Designing an antibody Fv against the toxin Doc

The target is Doc from Bacillales, the toxin of a toxin-antitoxin pair. The site lies mainly on its C-terminal helix and the neighboring strands and loops, where hydrophobic side chains sit among charged ones.

Target sequence: MTTFLTKEEVISAHYFMMKKMNDADQAGVKDHGLLESAVHRPQQCVFGEDAYPNLFDKAAALLESLVKNHCFHNGNKRTAYLVTKSFLMINGKHLGMERVYAVEFIVDIAKGIHSLETTAFILKEYSVDR

Starting Fv: VH: EVQLVQSGAEVKKPGSSVKVSCKASGGIFRDSAFSWVRQAPGQGLEWMGGIFVPLGTANYAQKFQGRVTITADESTSTAYMELSSLRSEDTAVYYCARKWYDNGENSHSWGQGTLVTVSS VL: NFMLTQPHSVSESPGKTVTISCTRSSGDFENYVFYWYQQRPGSAPTTVIYRNNERPSGVPDRFSGSIDSSSNSASLTISGLKTEDEADYYCQSKNVKTNIRVFGGGTKLTVL

Predicted complex (target, then binder):
Amino acid sequence: MTTFLTKEEVISAHYFMMKKMNDADQAGVKDHGLLESAVHRPQQCVFGEDAYPNLFDKAAALLESLVKNHCFHNGNKRTAYLVTKSFLMINGKHLGMERVYAVEFIVDIAKGIHSLETTAFILKEYSVDR
Amino acid sequence: EVQLVQSGAEVKKPGSSVKVSCKASGGIFRDSAFSWVRQAPGQGLEWMGGIFVPLGTANYAQKFQGRVTITADESTSTAYMELSSLRSEDTAVYYCARKWYDNGENSHSWGQGTLVTVSS
Amino acid sequence: NFMLTQPHSVSESPGKTVTISCTRSSGDFENYVFYWYQQRPGSAPTTVIYRNNERPSGVPDRFSGSIDSSSNSASLTISGLKTEDEADYYCQSKNVKTNIRVFGGGTKLTVL
């Protein structure tokens, strides 16, 4: 049973992260439609079945969309990582990447280097059960 | 099913180096984590290090830090382990192991092992 | 600086259940996952449990893994023991942040 984040929770995480980084004046939603699309993507169904059947496929879809959709005026990559970590956390997983690898990983997603399958593999390999 | 085929047995002198290869077939090579594990005669398994191919990161057990280099070549689907400054206590069977991701599933495979004998 | 401790040997009769423990000497459990490997004499190891409790394809469901964070330990349980289960079993921890792995000393399982 997967617990999903709401759009409002993602927006709250964005503002929290921007304030923590001393960038609060650059915070804000740029495109509410693209944000709604990104937040909903993990729940998509095709022909009555989950498009993303396991937890890490769902997390990869969420992460990719938040990185690529440019939903916020600023902090899209940092917000995407925090939101994905939070999504995994409420589903009993702790994502623990060292900062250098996390940055490189997110940049590679933005460049389209990783498939969704590769992204899911990376997220799983850097996670533990809680 | 993926196969891991390692290079053949080697006899080495103390102070030299050895480079063992591990050729993988099946799955997407980039979606791999490789480990190198050795087993001295009559002893247990000892992890030497590994490489996580999607991020290009290699990590080593402290005991081998500075003597071991682990690499992967995507163009040939081959992982390598090089151990330098060989000593007689490095005589062991060296295994590669691969964890890979294929169609949403994790798979695991072990190579056949490579005997490295270090003798004067 | 931690070690994984396994019993040196265990034995049990066919059809029974055995549990092999793997305990860390110190530290917390927070960034670690556990793997279990089977090695028959003269053979390469095979993986029987990954990430605490996941079974690779082809491993019988009578093999199960578990963890107990309060005792800082992992366990491999084999039910319905068969004579072909006689082997050495190794636990391994992996730190998910650093990818550093550590093997336990191994346990010889004898099926009488």

Antibody residues are marked HC for the heavy chain or LC for the light chain, and unmarked residues belong to Doc. Numbering is sequential along each chain. All structures and outcomes here come from computational prediction, and none from experiment. Each mutant is compared with the parent sequence, meaning the best design so far.

At the start, CDR-H2 rests against Doc F121, I122 and Y126, while HC K99 and LC K94 pair with Doc E125.

What happens with HC P54F, in CDR-H2?

Result: The mutant is a far poorer predicted binder. The proline sits against Doc F121 and I122, and with phenylalanine the Fv can no longer be placed reliably. The larger ring may not fit, or the loop may depend on proline's rigid backbone.

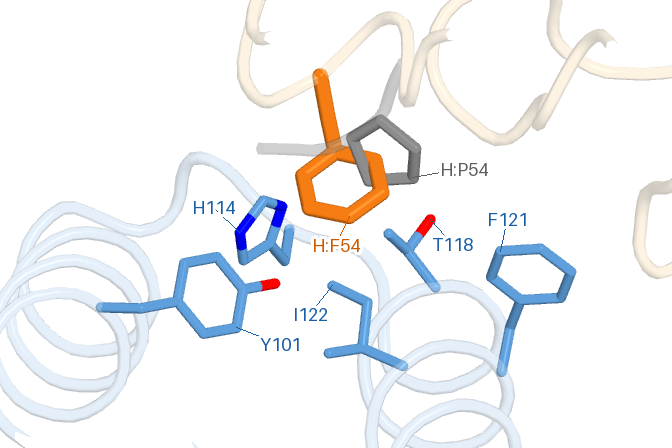
HC P54F, with the old side chain gray, the new one orange, and Doc Y101, H114, T118, F121 and I122 blue. The close-ups each come from a single predicted structure, whose polar contacts are dashed; the text follows the consensus of the predictions, so the two can differ.

Does shortening an acid in CDR-L1, with LC E30D, make a difference?

Result: Predicted binding is about the same, and the parent sequence stays. Glutamate forms a salt bridge with Doc R130, whereas aspartate only grazes V128. That bridge appears to contribute little here.

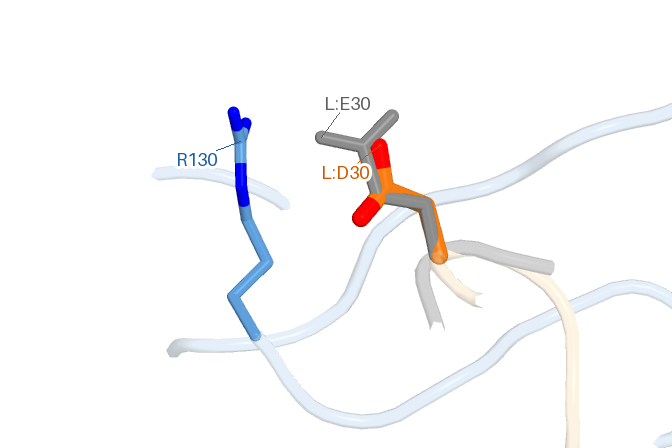
LC E30D beside Doc R130.

How does LC N99L, in CDR-L3, fare?

Result: It outperforms the parent sequence in silico and is carried forward. Asparagine hydrogen-bonds to Doc Y126, while leucine lies against both E125 and Y126. Nonpolar contact beside the aromatic ring seems to be worth more than the hydrogen bond it replaces.

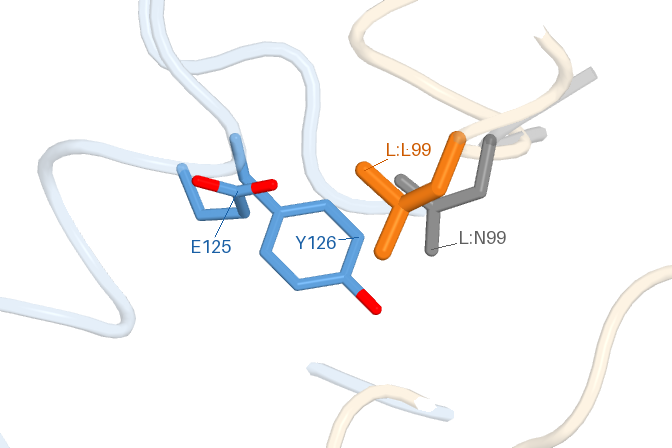
LC N99L with Doc E125 and Y126.

What about HC P54L + LC L99H, in CDR-H2 and CDR-L3?

Result: The pair underperforms in silico by a wide margin. In the parent sequence, the proline meets Doc T118, F121 and I122, and the leucine meets E125 and Y126. The mutant has no dependable binding arrangement to inspect. Either change could be responsible, although the earlier phenylalanine result makes losing the proline a plausible cause.

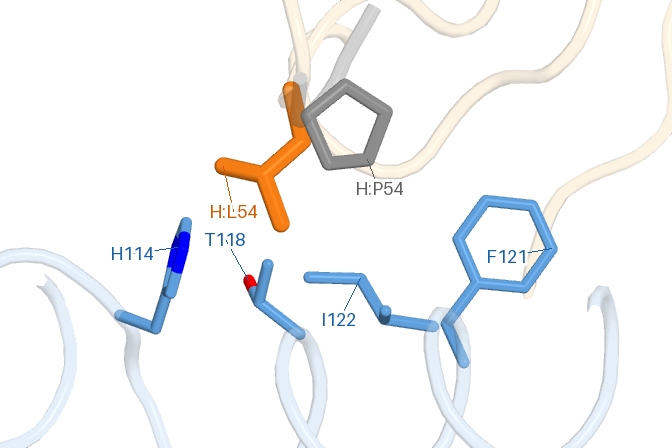
HC P54L, laid onto the earlier design's pose, with Doc H114, T118, F121 and I122.

What does a large aromatic side chain do in CDR-H1, as in HC S32Y?

Result: It gives a poorer predicted binder. Tyrosine, like serine, only brushes Doc F121. Elsewhere, HC K99 gains packing against E125, but HC D31 loses its packing against T118 and LC R51 loses a salt bridge to D129. The added bulk may shift the fit without supplying a useful contact of its own.

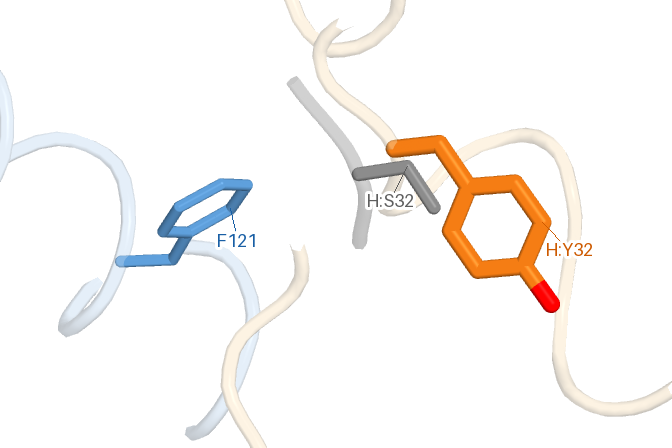
HC S32Y near Doc F121.

Where does HC D31N + HC T57R, spanning CDR-H1 and CDR-H2, take the design?

Result: This is a better predicted binder, and both changes enter the parent sequence. Asparagine keeps aspartate's hydrogen bond and packing with Doc T118 while removing a negative charge near E117. Arginine keeps threonine's contact with Doc Y101 and adds a salt bridge to E98 and a hydrogen bond to Y126. Meanwhile, LC R51 loses both its bridge to D129 and a close approach to the like-charged K93. Both changes make chemical sense, but this mutant cannot divide the credit.

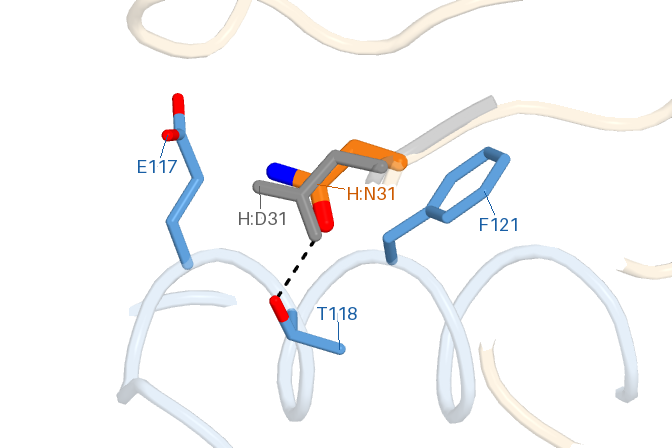
HC D31N with Doc E117, T118 and F121.

What follows when LC R51M + LC K94I makes two basic residues hydrophobic, in CDR-L2 and CDR-L3?

Result: The mutant underperforms in silico. The arginine hydrogen-bonds to the backbone of Doc K124 and S127, and the lysine engages both the backbone and the carboxylate of E125. Methionine retains only the packing against K124, and isoleucine makes no lasting contact. Removing the like charge near K124 and gaining a hydrogen bond from LC N52 to D129 apparently do not cover these combined losses.

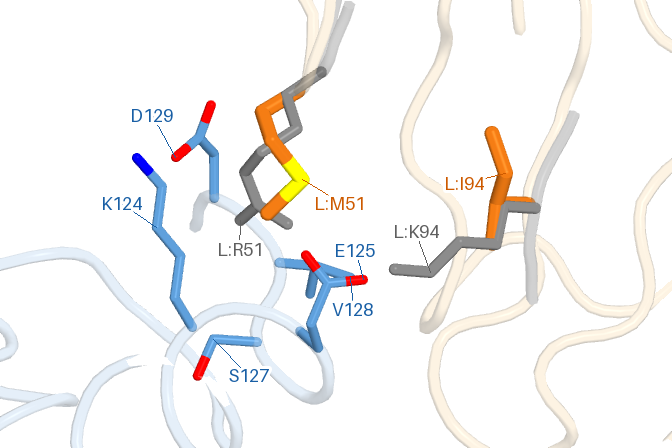
LC R51M + LC K94I with Doc K124, E125, S127, V128 and D129.

How does HC R57T + LC K97S, in CDR-H2 and CDR-L3, compare?

Result: It is roughly level in silico, so the parent sequence stands. Returning to threonine gives up arginine's contacts with Doc E98, Y101 and Y126. Serine replaces lysine's packing against G96 with a hydrogen bond to that residue's backbone, and LC L99 picks up contact with E125. The changes could both be neutral, or they could cancel.

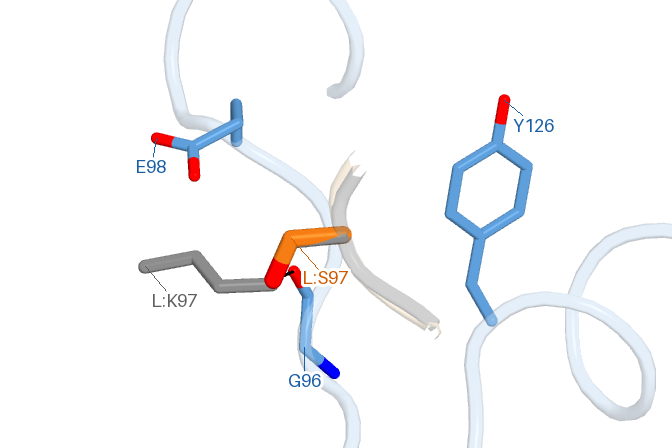
LC K97S, from the double mutant, with Doc G96, E98 and Y126.

And LC K97S on its own?

Result: The single change outperforms the parent sequence in silico and is kept. Serine's short hydroxyl side chain again bonds to the Doc G96 backbone, where lysine only rested, and LC N31 gains a hydrogen bond to R130. Since this mutant differs from the previous one only at HC position 57, the comparison also suggests that arginine there helps, and that its loss masked the benefit of serine.

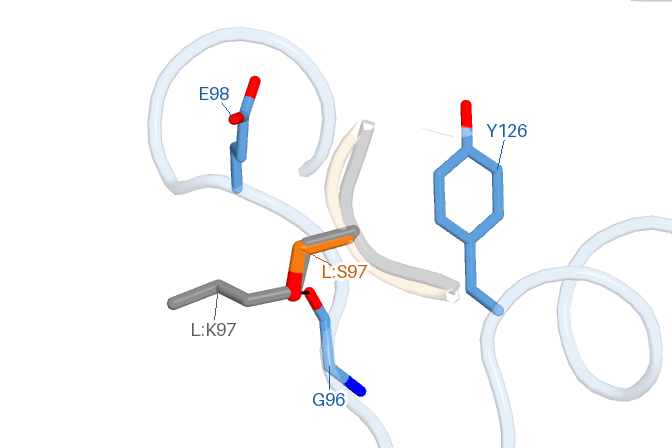
LC K97S alone, with Doc G96, E98 and Y126.

What is the effect of HC I28T, in CDR-H1?

Result: The prediction hardly moves, and the change is not kept. Isoleucine only skims Doc E117, and threonine has no consistent partner. This position probably lies too far out on the rim for the swap to matter.

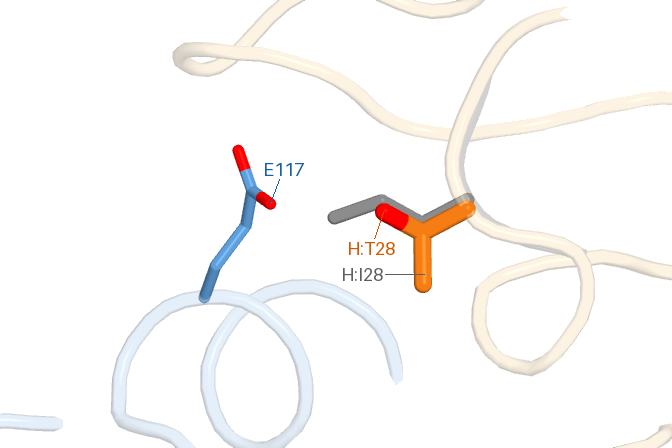
HC I28T near Doc E117.

What if CDR-H3 takes a tryptophan, through HC E105W?

Result: The mutant is a comparable predicted binder, leaving the parent sequence in place. Neither glutamate nor tryptophan holds a steady contact with Doc, which may be why so large a shift in size and charge has so little effect.

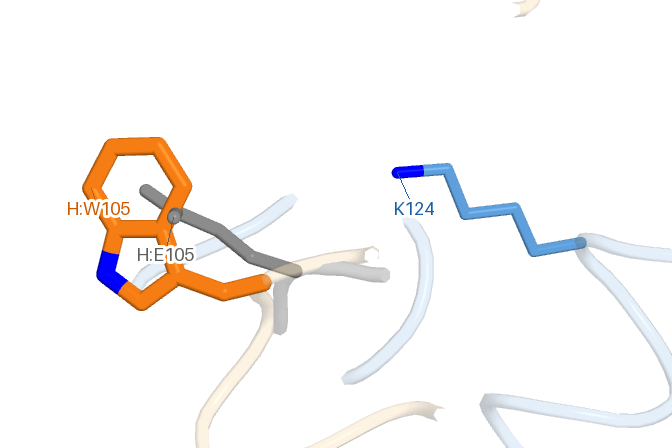
HC E105W with Doc K124.

How do two new charges, HC S32E + HC L55K, play out in CDR-H1 and CDR-H2?

Result: Together they make a far poorer predicted binder. Glutamate, like serine, scarcely reaches Doc F121. Lysine finds a salt bridge with D108 but abandons leucine's packing against I122 and Y126. Losing that hydrophobic cover is a likely cost, although the glutamate may share the blame.

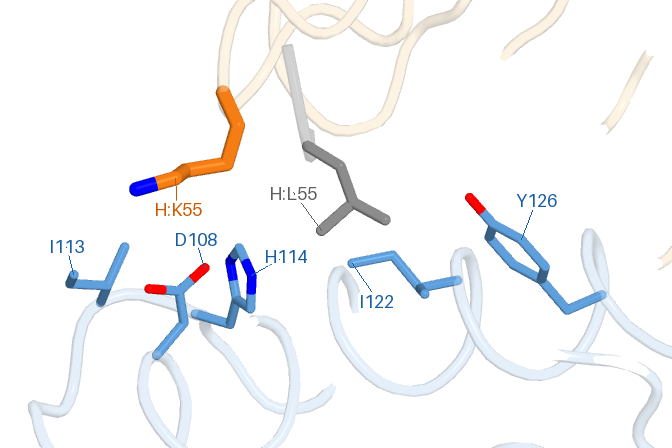
HC L55K with Doc D108, I113, H114, I122 and Y126.

What comes of enlarging an alanine in CDR-H1, with HC A33Y?

Result: In silico, it underperforms the parent sequence. Both side chains make only glancing contact with Doc F121 and E125, so the contacts do not explain the drop. Crowding within the antibody is one possibility.

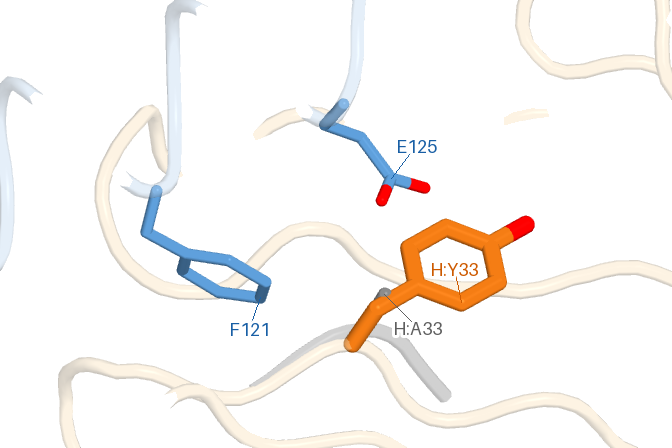
HC A33Y near Doc F121 and E125.

Where does HC N31R + LC S97T, in CDR-H1 and CDR-L3, rank?

Result: It about matches the parent sequence in silico and is not adopted. Arginine keeps asparagine's packing against Doc T118 and F121, and trades the hydrogen bond to T118 for packing and a salt bridge with E117. Threonine preserves serine's bond to the G96 backbone and adds contact with G96 and E98. Additional contacts need not mean better predicted binding.

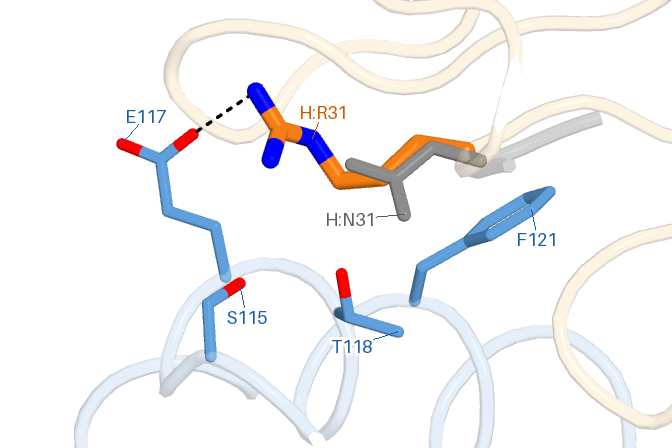
HC N31R with Doc S115, E117, T118 and F121.

The best design overall carries HC D31N + HC T57R + LC K97S + LC N99L. It is a far better predicted binder than the start, and its interface is modelled with confidence.

Final Fv: VH: EVQLVQSGAEVKKPGSSVKVSCKASGGIFRNSAFSWVRQAPGQGLEWMGGIFVPLGRANYAQKFQGRVTITADESTSTAYMELSSLRSEDTAVYYCARKWYDNGENSHSWGQGTLVTVSS VL: NFMLTQPHSVSESPGKTVTISCTRSSGDFENYVFYWYQQRPGSAPTTVIYRNNERPSGVPDRFSGSIDSSSNSASLTISGLKTEDEADYYCQSKNVSTLIRVFGGGTKLTVL

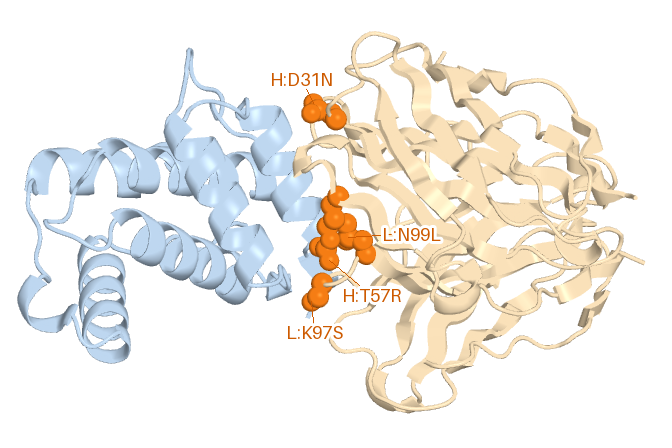
The final complex, with Doc pale blue, the Fv pale orange, and side chains that differ from the start as orange spheres.

So what does Doc want from a binder? The predictions favor close hydrophobic cover over F121, I122 and Y126, supplied by HC F52, HC P54, HC L55, HC Y101 and LC L99. The two aromatic residues are never varied, so their role rests on modelled contacts alone.

Around that patch, the predictions favor well-placed polar groups. HC R57 reaches Doc E98 and Y126, HC K99 and LC K94 offer positive charge to E125, and LC R51 and the small LC S97 hydrogen-bond to Doc's backbone. HC N31 bonds to T118 without setting an acid beside E117, though its benefit is never isolated.

The predictions disfavor replacing HC P54 with a bulkier residue or putting tyrosine at HC positions 32 or 33. They also disfavor charging HC positions 32 and 55 together, or making both LC R51 and LC K94 hydrophobic. The changes tried at HC I28, HC E105 and LC E30 make little predicted difference, so the priority is the hydrophobic patch and the polar contacts that border it.